# Substitutions in a nanobody against holo-[acyl-carrier-protein] synthase

The surface covered by this nanobody consisted of a helix, neighbouring strands and part of the C-terminal tail of holo-[acyl-carrier-protein] synthase from a Clostridiaceae bacterium. All structures and outcomes described here were computed predictions, unverified by experiment.

Target sequence: MAVYSGIDTIRVSRIDALYKRRGPEFLSRIYTPEEMRYCQSKAKGMMESLAARFAAKEAVSKALGTGIWQRGVRFTDIEIVMEQDGRPTVSLSRGAHQVFLELGGHSISVSMTHDGDMAMAVCVIEYLASDKDGGLF

Starting nanobody: EVQLVESGGGLVQPGGSLRLSCTASGMDLDYAQIGWYRQAPGNQRELAATIYGKSTTKYADSVKGRFTISRDKNTVYLQMNSLKPEDTAVYYCHLTDGSDVNRPKDYWGQGTQVTVSS

Folding the sequences together gives this model.
Amino acid sequence: MAVYSGIDTIRVSRIDALYKRRGPEFLSRIYTPEEMRYCQSKAKGMMESLAARFAAKEAVSKALGTGIWQRGVRFTDIEIVMEQDGRPTVSLSRGAHQVFLELGGHSISVSMTHDGDMAMAVCVIEYLASDKDGGLF
Amino acid sequence: EVQLVESGGGLVQPGGSLRLSCTASGMDLDYAQIGWYRQAPGNQRELAATIYGKSTTKYADSVKGRFTISRDKNTVYLQMNSLKPEDTAVYYCHLTDGSDVNRPKDYWGQGTQVTVSS
Repeated sequence: MAVYSGIDTIRVSRIDALYKRRGPEFLSRIYTPEEMRYCQSKAKGMMESLAARFAAKEAVSKALGTGIWQRGVRFTDIEIVMEQDGRPTVSLSRGAHQVFLELGGHSISVSMTHDGDMAMAVCVIEYLASDKDGGLF
Repeated sequence: EVQLVESGGGLVQPGGSLRLSCTASGMDLDYAQIGWYRQAPGNQRELAATIYGKSTTKYADSVKGRFTISRDKNTVYLQMNSLKPEDTAVYYCHLTDGSDVNRPKDYWGQGTQVTVSS
């Protein structure tokens, strides 16, 4: 069993600036409809929640290893889903799920937070036992 | 509920062949990792071969070129050729239900003995 991690930080103001520069259509290329609905439902902190999810998607891609975006995986293939207790979980779809399986991924755990203009996320992936030297498949 | 039914073990001479099968019920294997682990006496259980989704396969170095894992619907086969005494072990079918990647569920077969001896 091997464990790999990824971490990412992003300024909340950068997400806000990106929205202003690229317009609302650009957000639909990054966030799923469910992520948008969840973040928009917050009385305050919409941009913080969006920034945290951006960081989470990047952290997942890093934990899967370099090149996930190069395999045609889109941001919307990695969805952050909140449990009733407020704990974030990950839903993988399409190419992201296939990459996870092909690499021998077993489980994913994600955590995210924000403080002021900083949003941060960490992702840990457990990989199934591999060949004789314990590497990834 | 996922259930695994294994068959195909036995005694064979060095250089011989065996074919193991594992039938999974209660899950769509397109979204699973399923394969074979083996454990010789006194050793840790080790991966021999696994198949992901429909056709992606991985093998331990010790079995590459001799073992072939394949799938037909919900049955996974391990064709073992050119068997060596070192392949003597209990072979376990193993399935990971990864439909929820946050909370995978693992299932093990009962194990089937493979003995390679003259």

Initially, the binder's CDR1 and CDR2 loops lay around the target helix at His97, Leu101 and Glu102, while CDR3 ran along the strands bearing Thr89, Val90 and His106 to Ile108. Each step was made from, and compared with, the best design so far, called the working design. Numbering is sequential along each chain and follows no antibody scheme.

## Step 1: asparagine 102 to arginine

With asparagine 102 to arginine in CDR3, predicted binding went down sharply. The asparagine had rested against target Thr89 and Val90 and hydrogen-bonded to the Val90 backbone. The variant had no reliable bound position, perhaps because arginine was too long for that bond, and it was dropped.

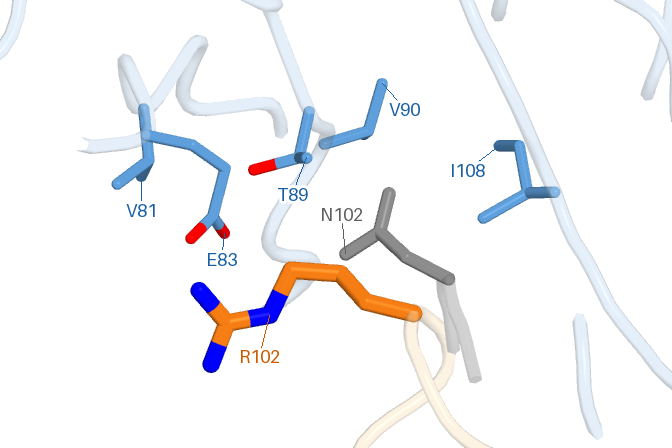
Asparagine 102 to arginine, with the old side chain gray, the new one orange, and target residues including Thr89 and Val90 blue. Only one of the repeated predictions is pictured each time, with dashes for its possible hydrogen bonds; some don't hold up in repeat predictions, and the text doesn't count them.

## Step 2: tyrosine 31 to isoleucine, glutamine 33 to histidine

In the model, tyrosine 31 to isoleucine with glutamine 33 to histidine, both in CDR1, appeared to boost binding. Position 31 gave up target His97 and only grazed Leu101. Binder His33 kept the glutamine's packing against target Leu101 and Leu128, added Gly104, and hydrogen-bonded to the backbone of Leu101 instead of Gly105.

The binder also shifted. Its Gly98 backbone gained a hydrogen bond to target His97, and its Arg103 left the vicinity of the like-charged target Arg87. Neither substitution could be credited alone, and both entered the working design.

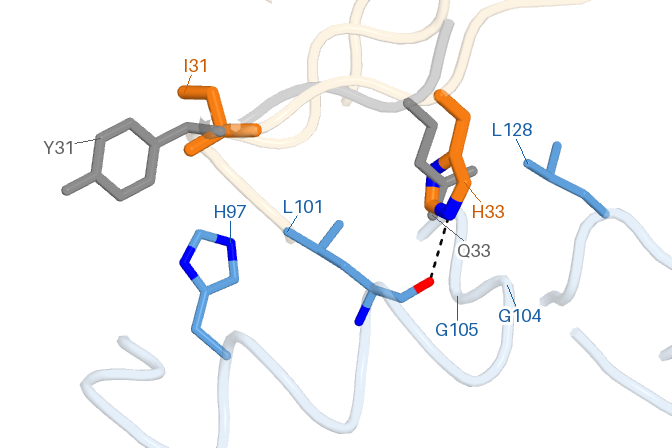
Glutamine 33 to histidine and tyrosine 31 to isoleucine, near target His97, Leu101 and Leu128.

## Step 3: asparagine 102 to leucine

Following asparagine 102 to leucine, the nanobody was expected to bind far less tightly. It could not be placed with confidence and was discarded. Leucine resembles asparagine in size, but its side chain cannot hydrogen-bond, which suggested that the bond to target Val90 mattered.

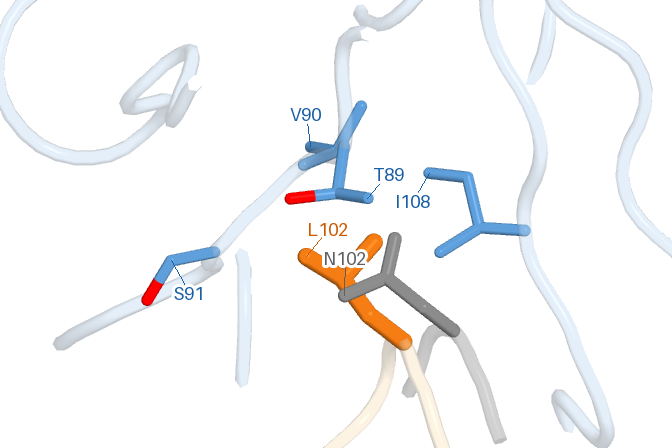
Asparagine 102 to leucine, near target Thr89, Val90 and Ser91.

## Step 4: tyrosine 59 to asparagine, proline 104 to serine

For predicted binding, tyrosine 59 to asparagine with proline 104 to serine was harmful. In CDR2, position 59 lost only a faint touch on target Phe137. In CDR3, the proline had lain against target His106 and Ser107; serine stayed on His106 and bonded to its backbone, but lost Ser107. Binder His33 also traded packing on target Leu101 for Phe137. Lost packing may have outweighed the new bond, and neither substitution was kept.

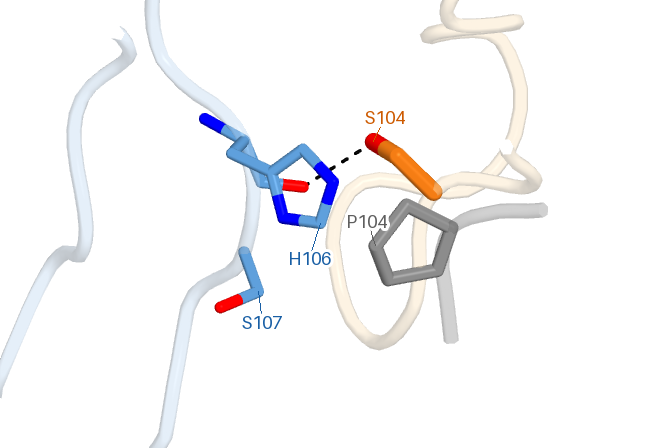
Proline 104 to serine, beside target His106 and Ser107.

## Step 5: histidine 33 to asparagine, asparagine 102 to threonine

With histidine 33 to asparagine and asparagine 102 to threonine, computed binding went down. Binder Thr102 preserved the contacts with target Thr89 and Val90. The smaller binder Asn33 lost target Leu101 and Gly104, and its hydrogen bond moved to the Gly105 backbone. This pointed to position 33 without isolating it. The pair was dropped.

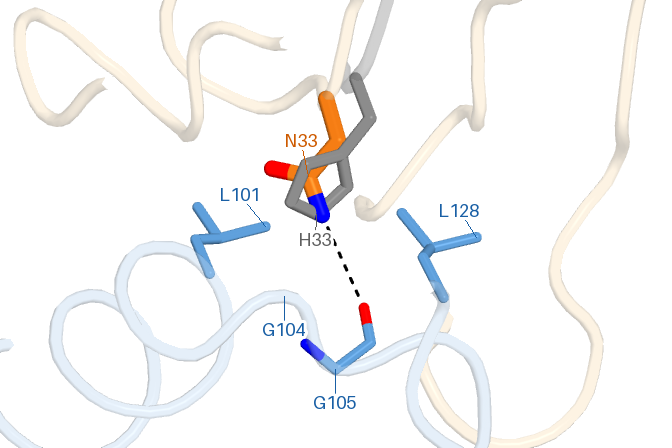
Histidine 33 to asparagine, among target Leu101, Gly104, Gly105 and Leu128.

## Step 6: threonine 96 to phenylalanine, arginine 103 to tyrosine

In the model, threonine 96 to phenylalanine with arginine 103 to tyrosine appeared to compromise binding severely. In CDR3, Thr96 had touched target His106, and Arg103 had formed a salt bridge with target Glu83. No dependable complex emerged, and the pair was discarded. Crowding, the lost charge or both could have been responsible.

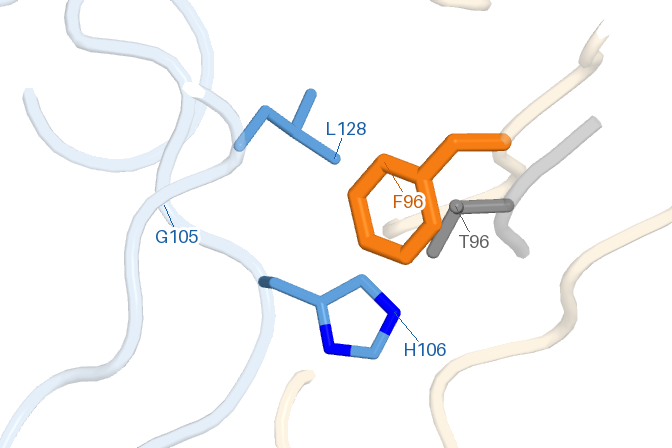
Threonine 96 to phenylalanine, near target Gly105, His106 and Leu128.

## Step 7: isoleucine 31 to aspartate, asparagine 102 to leucine

Following isoleucine 31 to aspartate and asparagine 102 to leucine, much weaker binding was predicted. The variant found no convincing position and was dropped. Aspartate introduced a charge where isoleucine had brushed target Leu101, but the leucine substitution had fared similarly alone, so aspartate's effect remained unknown.

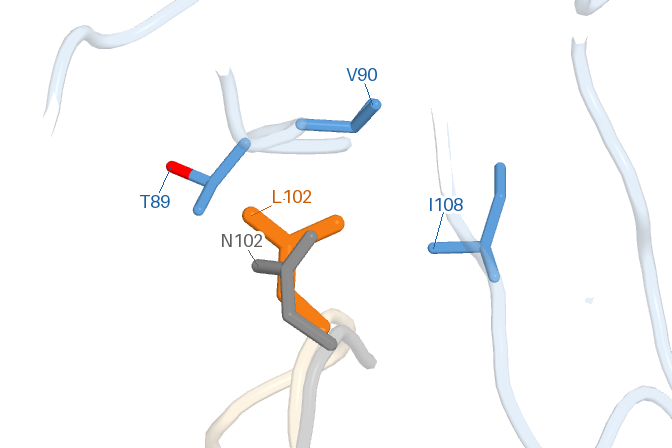
Asparagine 102 to leucine, overlaid on the earlier design's pose, with target Thr89, Val90 and Ile108.

## Step 8: aspartate 106 to serine

For modelled binding, aspartate 106 to serine in CDR3 was harmful. The aspartate had packed against and hydrogen-bonded to target His106. Serine scarcely reached that histidine, and binder Thr96 lost contact with it too. Aspartate's greater reach and its carboxylate probably suited the ring better, and it was retained.

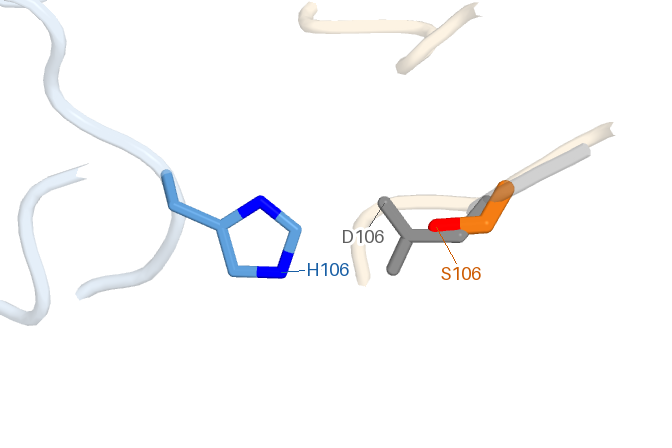
Binder aspartate 106 to serine, beside target His106.

## Step 9: proline 104 to leucine

With proline 104 to leucine, predicted binding fell steeply. The proline's fit against target His106 and Ser107 gave way to an uncertain placement of the whole binder, so proline stayed. Together with step 4, this suggested that its compact ring both fitted the surface and restrained CDR3.

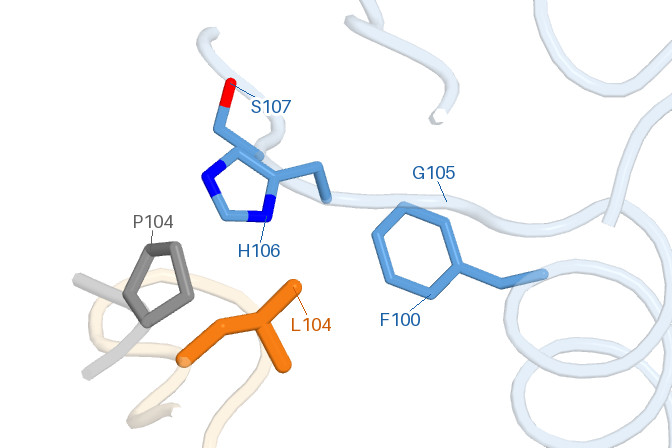
Proline 104 to leucine, near target Phe100, His106 and Ser107.

## Step 10: glycine 98 to arginine

In the model, glycine 98 to arginine in CDR3 appeared to compromise binding greatly. Arginine kept the backbone bond to target His97, packed against Phe100, Leu101 and His106, and bonded to the backbones of Gly105 and His106.

However, the binder shifted: its Tyr52 left target Leu101, its Thr96 left target His106, and its Asp106 lost the hydrogen bond to that histidine. The new contacts apparently displaced more useful ones, and glycine stayed.

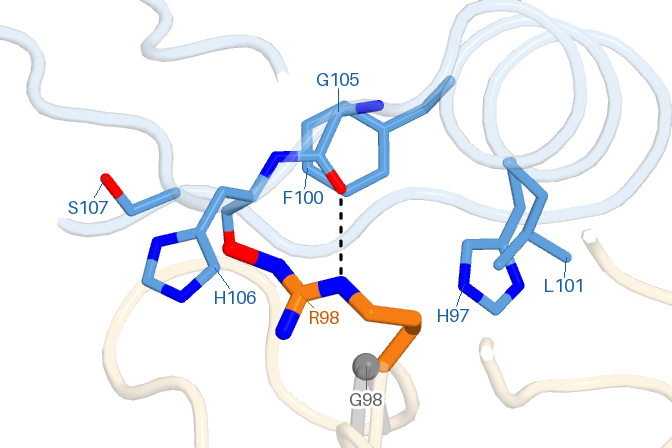
Glycine 98 to arginine, among target His97, Phe100, Leu101 and His106.

## Step 11: asparagine 102 to phenylalanine

Following asparagine 102 to phenylalanine, the nanobody was expected to hold the target far less tightly. The ring still met target Thr89 but made no hydrogen bond to Val90, suggesting that packing alone was insufficient here. It was not carried forward.

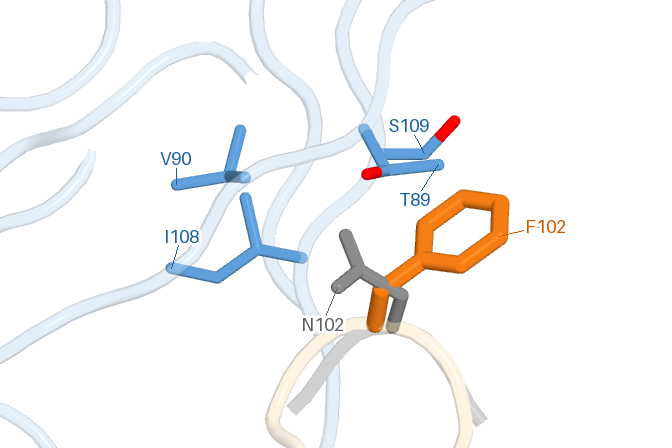
Asparagine 102 to phenylalanine, near target Thr89, Val90 and Ile108.

## Step 12: lysine 58 to tyrosine

For predicted binding, lysine 58 to tyrosine in CDR2 was beneficial. Lysine had leaned on target Phe137, whereas tyrosine settled against Ala129, also in the target's tail. An aromatic ring may have suited these nonpolar neighbours better than a flexible, charged chain. Tyr58 joined the working design.

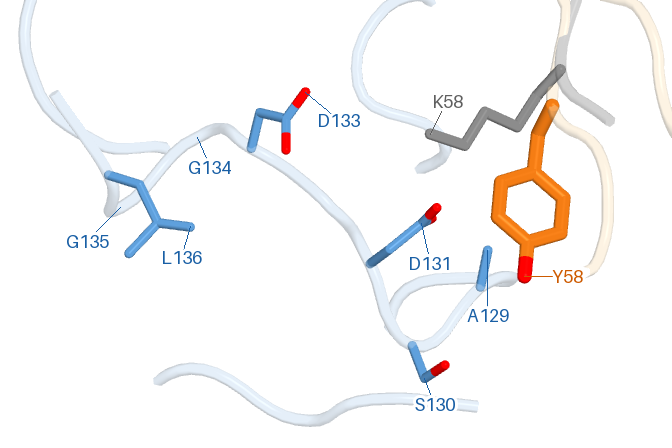
Lysine 58 to tyrosine, near target Ala129, Ser130 and Asp133.

## Step 13: isoleucine 31 to tyrosine, asparagine 102 to serine

With isoleucine 31 to tyrosine and asparagine 102 to serine, computed binding went up. The restored tyrosine covered target His97 and Leu101, where isoleucine had hardly reached the helix. Serine, small and polar, preserved the contact with target Thr89 and the bond to the Val90 backbone. Binder Tyr58 also gained target Phe137. Both substitutions were carried forward, with their separate contributions unresolved.

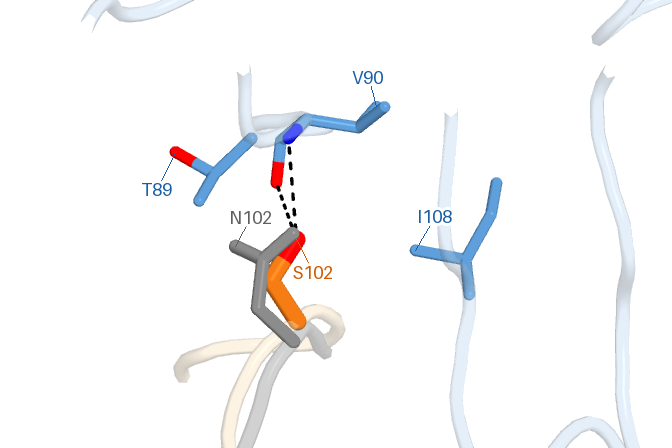
Asparagine 102 to serine, near target Thr89, Val90 and Ile108.

## Step 14: valine 101 to histidine

In the model, valine 101 to histidine in CDR3 appeared to weaken binding greatly. Valine had nestled among target Leu92, Phe100 and Ile108. Histidine kept the backbone pairing with Ile108 and added hydrogen bonds to target His97 and the Leu92 backbone, but no longer packed against Ile108. Binder Tyr31 and Thr56 also lost their contacts with the helix. A larger polar ring probably fitted this hydrophobic patch poorly, and valine stayed.

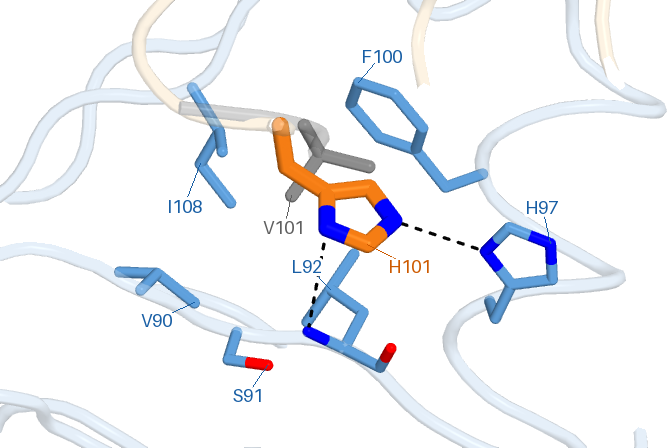
Valine 101 to histidine, among target Leu92, His97, Phe100 and Ile108.

## Step 15: tyrosine 58 to isoleucine

Following tyrosine 58 to isoleucine, the nanobody was predicted to bind about as tightly as the working design. Tyrosine had rested on target Ala129 and Phe137, while isoleucine only skimmed Leu103, Gly104 and Ala129. Binder His33 lost target Gly104, but framework Leu47 gained target Ala129, possibly compensating. The working design kept tyrosine.

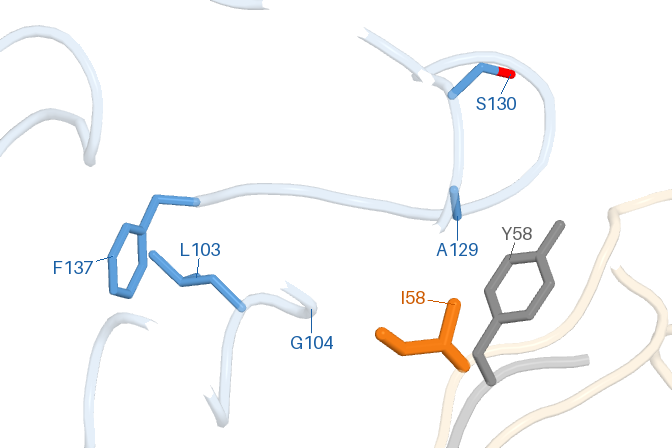
Tyrosine 58 to isoleucine, near target Leu103, Gly104, Ala129 and Phe137.

## The resulting design

The best design came from step 13, and its predicted binding was far better than that of the start. It carried glutamine 33 to histidine, lysine 58 to tyrosine and asparagine 102 to serine, and its interface was modelled with confidence.

Final nanobody: EVQLVESGGGLVQPGGSLRLSCTASGMDLDYAHIGWYRQAPGNQRELAATIYGKSTTYYADSVKGRFTISRDKNTVYLQMNSLKPEDTAVYYCHLTDGSDVSRPKDYWGQGTQVTVSS

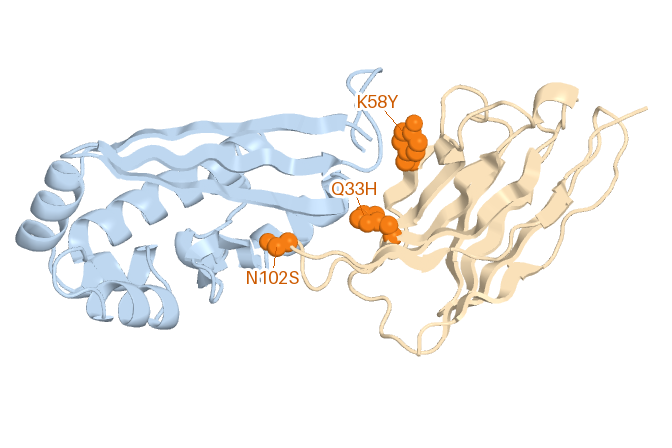
The whole final complex, with the target pale blue, the binder pale orange and side chains differing from the start as orange spheres.

## What this target wanted from a binder

Along the target's strands, the predictions favored a closely fitted CDR3. Position 101 called for a compact hydrophobic residue against target Leu92, Phe100 and Ile108, and position 102 for a small polar side chain able to bond to the Val90 backbone. Binder Pro104 and Asp106 were preferred beside target His106, as was glycine at 98. Binder Thr96 and the salt bridge from Arg103 to target Glu83 also seemed worth keeping, although they were only changed together.

At the helix, the favored design had binder Tyr31 and His33 around target Leu101, though both were judged only in paired substitutions. Near the tail, position 58 did about equally well with tyrosine or isoleucine.

The predictions disfavored long or nonpolar side chains at binder position 102, added bulk at 98, 101 or 104, and shortening Asp106. Extra hydrogen bonds did not improve predicted binding when they came at the cost of existing packing.